Substitutions in a minibinder against the resolvase RecU

The target is RecU from Mycoplasmopsis, an enzyme that resolves Holliday junctions in DNA. The site runs along a pair of its beta strands and extends onto a neighboring helix and loops.

Target sequence: MNYKNKGMFLEEVINNSLFYYQKNQIAFIEKKEVPIKITKTANIGTNVIVKGKLFVKSTVDYIGMYQGKFICFEAKSSEKDLYRYKNIKKHQWDYLELIAKNGGISFFVFYFASDNSFFKVDSLKLLEHKKAHSSISKDKIEELGTKIELEFPGIINIFK

Starting minibinder, 63 residues: GKKERLKKVLVKVKKPDDDDDDDDEELDFEVTLPSNAIPLSAQVSLWDDGDFYYFDLPIIIRD

This is the structural model for those sequences.
């Protein structure tokens, strides 16, 4: 079992950052949780086999308030210096676009495990690139957005 | 009385290969636990790495 992976690290950094923002009265942003339901258990020897359902909603993971505006974002990670757009659901695009066009703040946070780099890209800029491409390189993400640094005490600044 | 301890177990669920992005998803998962473990239905934080979903399943261990 891999106790740490790129998704878990990104989540830890974001959770630390969101907690920091709240404690310092900068912003209030929460990660939406999803339901799981245990459907069956069966004893086999000294073990129990557990079956369940995970109910994944195709909306964005993080929503809140920053300086009087609704703010929302998705966090994505990749082992490669490339991210494939098929890994972002249409419903997620539609939500982020709707928020941006209605005066809210919506963006993506990308983490690349190869060099432990973080980037923020506005949703509308990324959406425009998506119209003509099936994926986006790390270099293009940096061009369209902003590299953000991991800062003491283990947080990133998503408001740049 | 019984002794009960709350613990969490990491669960990994493969994301569907399907490009259909207009529906909420229900994904089956399966995990093997010790026979003295009782899994709990819950609201959990979900994270992903592009290929898999991950969450911590809450369980009760009865000694």
């Amino acid at each position: 079992m891999n106790y740490k992976n790129k998704g878990m690290f990104l989540e830890e950094v974001i959770n630390n950052s969101l907690f920091y923002y709240q404690k310092n009265q900068i912003a209030f942003i929460e990660k939406k949780e999803v339901p799981i339901k245990i459907t069956k258990t069966a004893n086999i020897g000294t073990n129990v086999i557990v079956k369940g359902k995970l109910f994944v909603k195709s909306t964005v993971d993080y929503i809140g308030m920053y300086q009087g505006k609704f703010i929302c974002f998705e966090a994505k990670s990749s082992e490669k210096d490339l991210y494939r757009y098929k890994n972002i659901k249409k419903h997620q695009w539609d939500y982020l676009e709707l928020i941006a066009k209605n005066g809210g703040i919506s963006f993506f946070v990308f983490y690349f495990a190869s060099d432990n780099s973080f980037f923020k890209v506005d949703s509308l800029k990324l959406l425009e690139h998506k119209k003509a491409h099936s994926s986006i390189s790390k270099d293009k993400i940096e061009e369209l957005g902003t590299k953000i640094e991991l800062e003491f005490p283990g947080i990133i600044n998503i408001f740049k | 009385g019984k002794k009960e301890r709350l613990k969490k177990v990491l669960v990994k669920v493969k994301k569907p290969d399907d490009d259909d992005d207009d529906d909420d998803e229900e994904l089956d998962f399966e995990v093997t636990l010790p026979s003295n473990a009782i899994p709990l239905s819950a609201q959990v934080s979900l994270w992903d790495d592009g290929d898999f979903y991950y969450f911590d399943l809450p369980i009760i261990i009865r000694d």

Every structure and binding effect described here is computed, and none is measured.

In the starting model, binder residues 25 to 33 pair with the target strand from V56 back to V48, while binder A42 and V44 pair with target I36 and V34. Each step is compared with the parent sequence, the best design up to that point, and its substitutions are carried forward only if computed binding improves.

The first step, L10Y + D21L + F29T + Y54F, is predicted to be neutral. Binder T29 keeps the backbone pairing with target G52 but gives up the ring's contact with target I36 and K53. Meanwhile binder Y10 reaches target K4 and hydrogen-bonds to N5, and binder L57 settles against target I36, so gains may offset the loss.

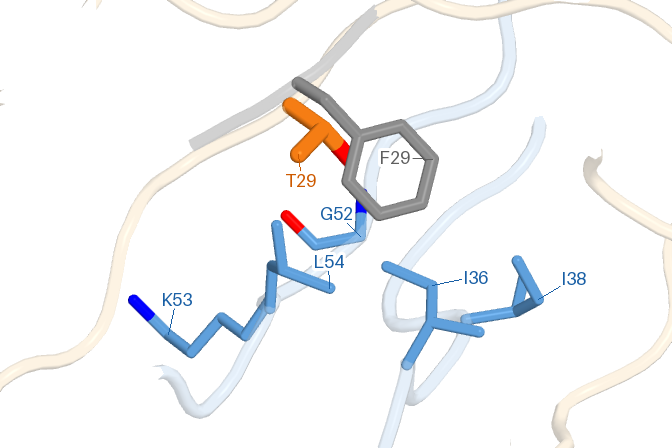
F29T near target I36, G52 and K53, with the old side chain in gray, the new one in orange and target residues in blue. These views use one predicted model apiece and draw its polar contacts as dashes; some don't hold up in repeat predictions, and the text doesn't count them.

With E25I + S41N + I61V, computed binding stays about level. Binder I25 adds nonpolar contact with target V56 while keeping their backbone pairing. Binder N41 hydrogen-bonds to the backbone of target I38 just as serine does, and binder position 61 stays off the interface.

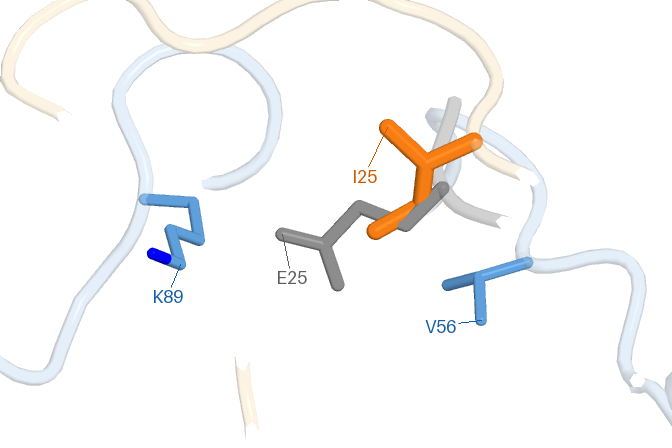
E25I beside target V56 and K89.

L10F + L27Y + D48F is expected to reduce affinity greatly. Binder Y27 leans on target V56 instead of L54, and binder F48 loses the aspartate's faint contact with target G7, K76 and S77. The whole binder shifts, and its V31 and L33 come away from target V50. The new rings may be hard to accommodate, though none is tested alone.

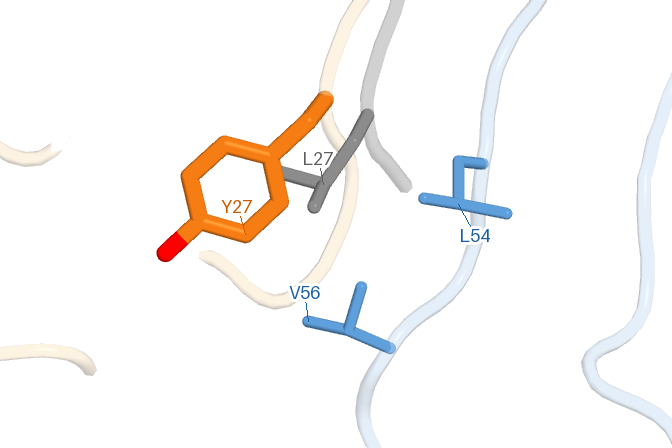
L27Y with target L54 and V56.

L27M + F29Y + L40M leaves predicted affinity essentially unchanged. Binder Y29 trades contact with target I36 for a hydrogen bond to the backbone of K37, and binder M27 keeps only its backbone pairing with target L54. Binder M40 stays peripheral. New hydrogen bonds, including one from binder W47 to target N5, may make up for the lost packing.

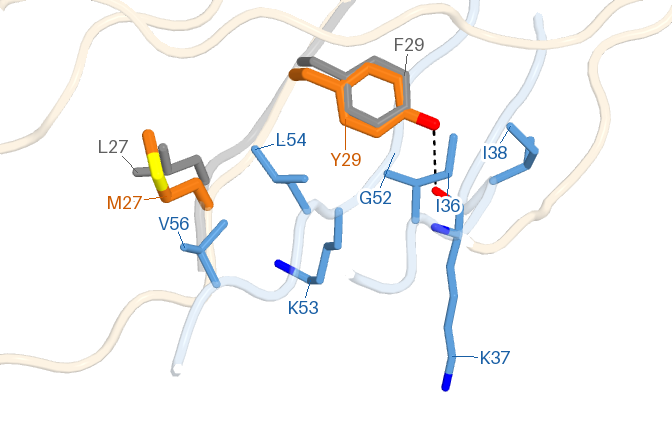
F29Y and L27M among target I36, K37, G52 and L54.

Computed binding goes down with D21Q + E30W + A37L + V44Y. Binder E30 lies across target I49 and K51, whereas the tryptophan keeps only K51, and binder T32 also loses target I49. Binder Y44 makes the same contacts as valine, with target V34 and I36, and the other two positions are marginal. Looser packing along the paired strand is a plausible cause.

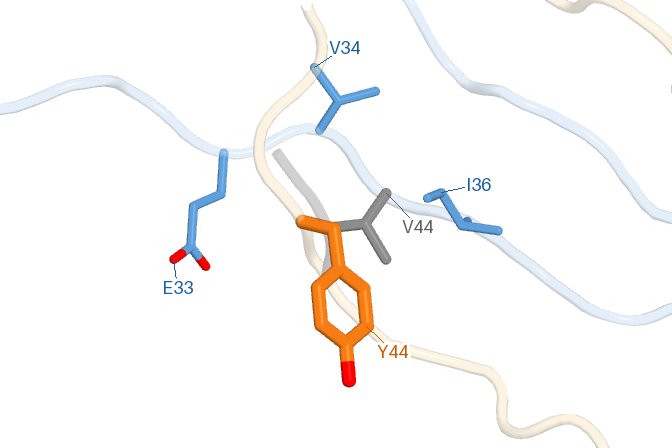
V44Y next to target E33, V34 and I36.

L27I + L33M + D49E + F55V is predicted to be strongly deleterious. No reliable bound arrangement emerges, so there are no new contacts to read. In the parent sequence, L27 rests on target L54, L33 on target V50, and F55 on target I36 and L54. Reshaping all three together may undermine the hydrophobic part of the interface.

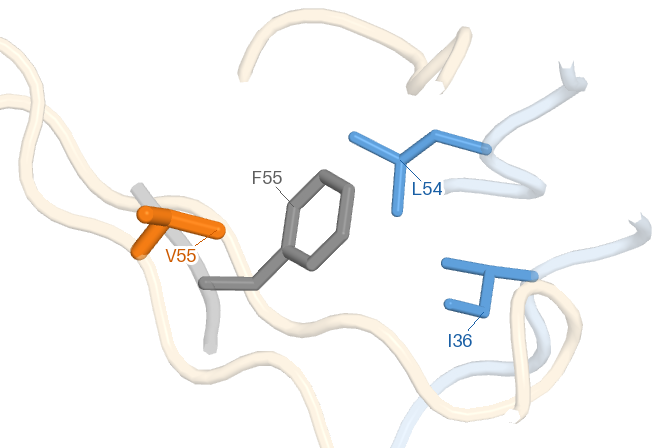
F55V, overlaid on the parent's pose, near target I36 and L54.

For D18E + D28L + F29Y + Q43T, computed binding falls sharply, and again the binder cannot be placed with confidence. Leucine cannot form the salt bridge that binder D28 makes with target K53, and threonine may not reach target E33 and P35 as binder Q43 does. F29Y has already appeared in a neutral step, which makes it a weaker suspect.

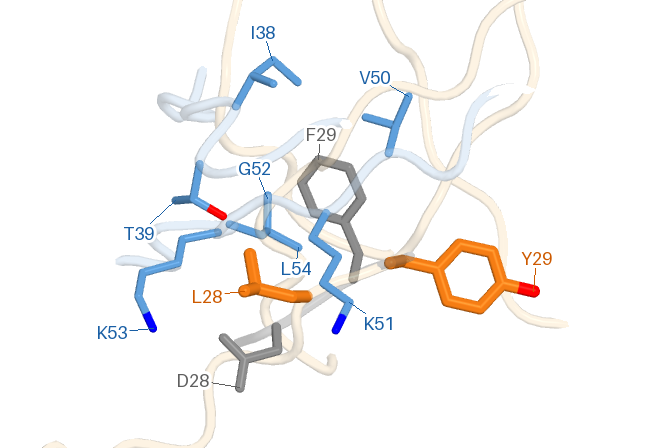
F29Y and D28L, superimposed on the parent's pose, by target K51, G52 and K53.

D20N + V31M + D48E is expected to enhance affinity, and this variant becomes the parent sequence. Binder D48 only grazes the target, but glutamate, one methylene longer, forms a salt bridge with target K76. That may outweigh its closeness to the acidic target residues D61 and E74. Binder M31 keeps the valine's contacts with target V50, and binder N20 has no lasting partner. The salt bridge is an attractive explanation, but it is not isolated.

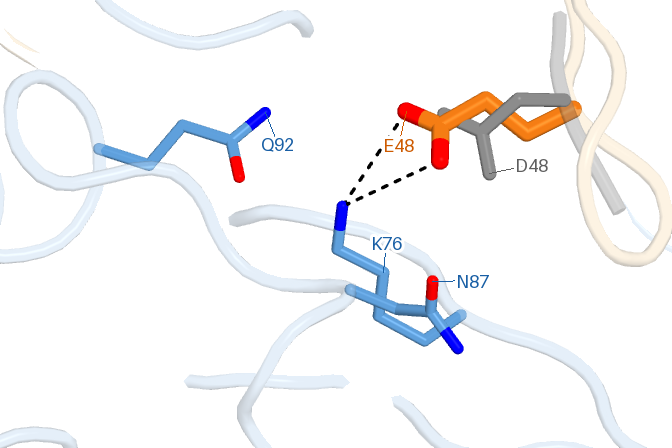
D48E with target K76, N87 and Q92.

With D23E + M31I + L46Q + D56F, computed binding goes up, and all four substitutions join the parent sequence. Binder position 56 exchanges a salt bridge to target K4 for contact with target M8, whose flexible, sulfur-containing side chain suits an aromatic partner. Binder I31 holds on to target V50, while binder Q46 keeps a backbone hydrogen bond to target K31 but loses packing against V34 and L54. Binder E23 makes no stable contact, though its neighbor D24 gains hydrogen bonds to target S58.

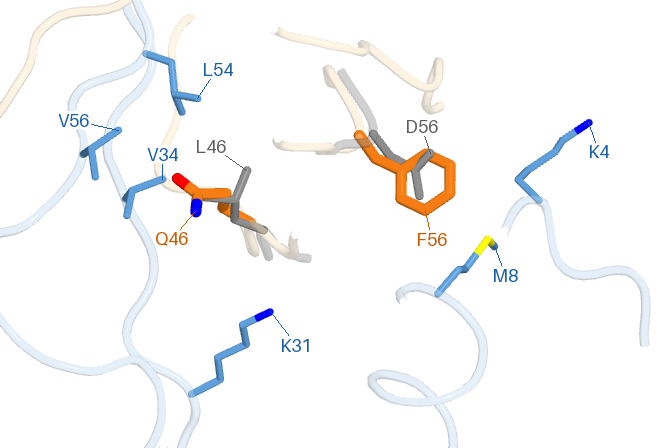
L46Q and D56F among target K4, M8, K31 and V34.

A large drop in affinity is predicted for L33W + P34N + S41W. Binder W33 still pairs with the backbone of target V48 but no longer sits against V50, perhaps because the indole is too large. Binder W41 loses the serine's hydrogen bond to target I38, and binder N34 stays at the margin.

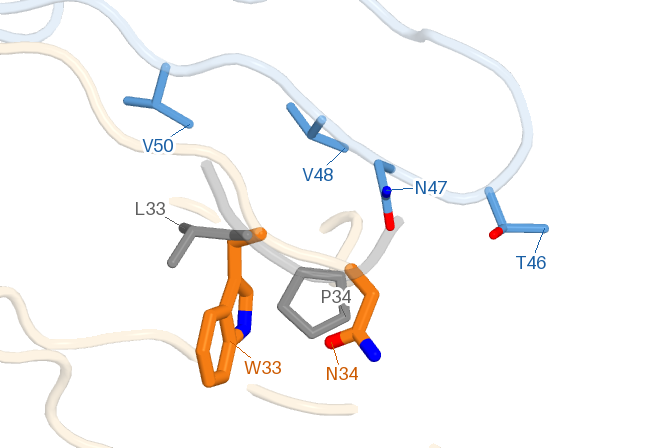
L33W and P34N beside target T46, N47, V48 and V50.

F29V + E48I + L57I is predicted to be highly deleterious. Binder V29 still touches target I36 and G52, though not K53, and binder I57 gains contact with target I36. Isoleucine at binder position 48 removes the salt bridge to target K76, a likely cost that the added nonpolar contact does not appear to repay.

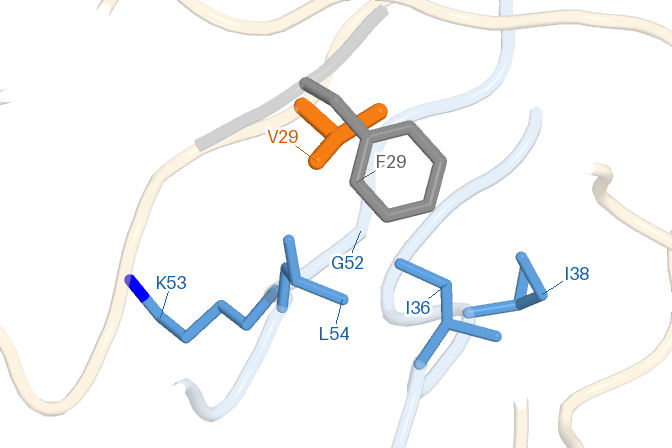
F29V near target I36, G52 and K53.

Computed binding goes down steeply with L33I + Q43A + V44P. Proline has no amide hydrogen, and binder P44 loses the backbone pairing with target V34. Binder A43 retains only a trace of the glutamine's contact with target P35. Binder I33 adds packing against target V48, but the damage to strand pairing probably matters more.

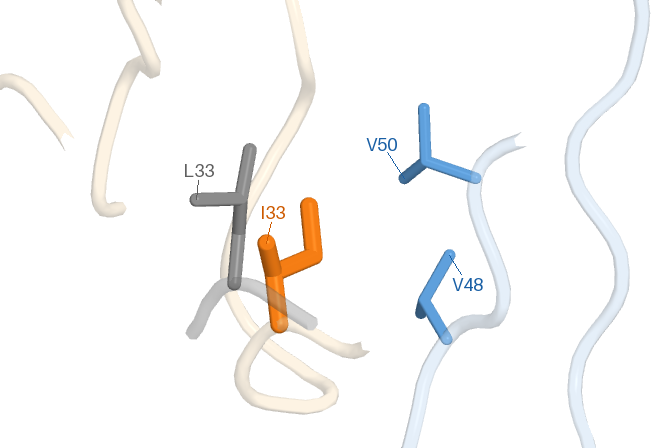
L33I against target V48 and V50.

E26L + A42I + E48L is expected to reduce affinity severely. The model gives no trustworthy complex, so any explanation rests on the parent sequence. Leucine cannot replace binder E48 in its salt bridge with target K76, and isoleucine may crowd the spot where binder A42 pairs with target I36. Binder E26, which lies against target F55, changes too.

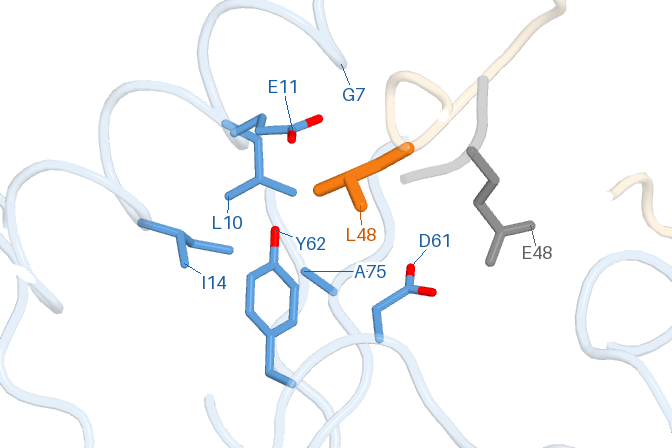
E48L with target G7, L10, E11 and D61.

E26D + S35N + E48N also sends computed binding far down. Binder N35 keeps its hold on target T46 and N47, and binder D26 gains hydrogen bonds to the backbone of target V56 and K57. However, binder E25 loses its pairing with target V56, and the uncharged binder N48 only brushes target K76. Polarity alone may not be enough at that position.

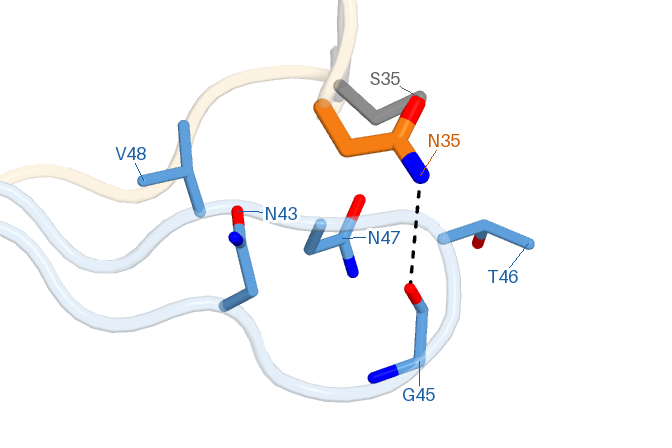
S35N beside target G45, T46 and N47.

The prediction for D28G + L33F + Y53W + F55M is strongly deleterious. Binder positions 33, 53 and 55 keep their target partners, but glycine removes the salt bridge to target K53 and is a poor strand former. Binder I31 also loses its side-chain contact with target V50, possibly displaced by the larger residue at 33.

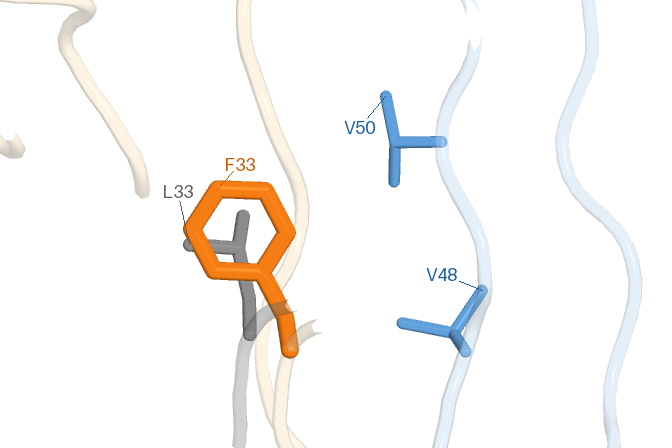
L33F next to target V48 and V50.

With Q43E + D49R + F55L, expected affinity is much lower. Binder E43 puts a negative charge near target E33, and binder R49 swaps a salt bridge with target K6 for one with E79. Binder L55 still meets target I36 and L54, though binder F29 loses target I36. Charge repulsion and thinner hydrophobic cover could both contribute.

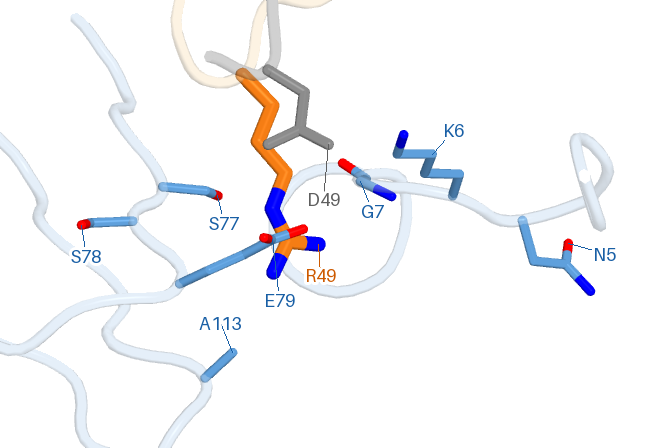
D49R among target K6, G7, S77 and E79.

D22S + F29L + L33F + L57Y produces a large fall in computed binding. Binder L29 and Y57 both contact target I36, binder F33 keeps target V50, and binder S22 is off the interface, so the substituted residues' own contacts explain little. Elsewhere, binder D24 loses its hydrogen bonds to target S58, and binder I31 slips off target V50, as in the earlier step containing L33F.

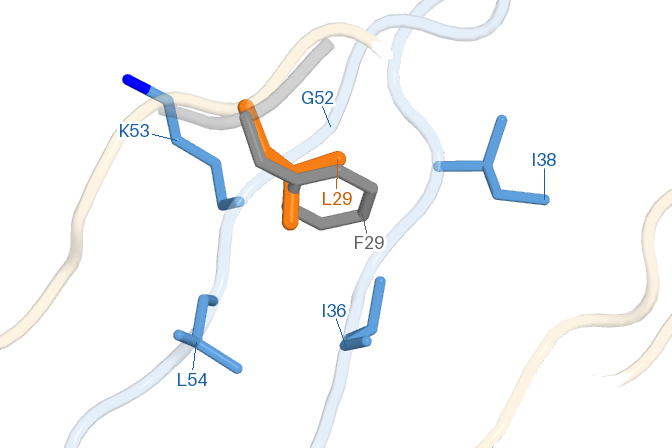
F29L near target I36, G52 and L54.

The best design overall is the parent sequence left by the ninth step, D20N + D23E + V31I + L46Q + D48E + D56F relative to the start. It is predicted to bind far better than the starting design, with a confidently modelled interface.

Final sequence: GKKERLKKVLVKVKKPDDDNDDEDEELDFEITLPSNAIPLSAQVSQWEDGDFYYFFLPIIIRD

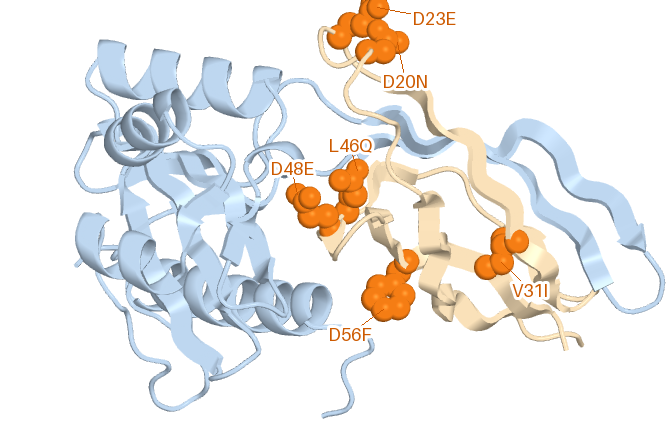
The final complex, with the target in pale blue, the binder in pale orange and side chains that differ from the start as orange spheres.

The predictions favor a binder that pairs with the target's strands, through binder positions 25, 27, 29, 31 and 33 on one side and 42 and 44 on the other, and that covers target I36, V50 and L54 with nonpolar side chains. On the binder, that means a medium-sized hydrophobic residue at 31, leucine at 33, valine at 44 and phenylalanine at 55. Binder position 29 is less clear: phenylalanine is retained, yet threonine and tyrosine both occur in neutral steps. At the target helix, the preferred design sets the aromatic binder residues W47 and F56 against target M8.

Around this core, the predictions favor acidic binder residues facing target lysines: D28 for K53, E48 for K76 and D49 for K6. They argue against removing those charges, putting proline or glycine in the paired strands, enlarging binder L33, shrinking binder F55, or placing an acid beside target E33. Since every step combines several substitutions, each of these preferences is an inference from the pattern across steps.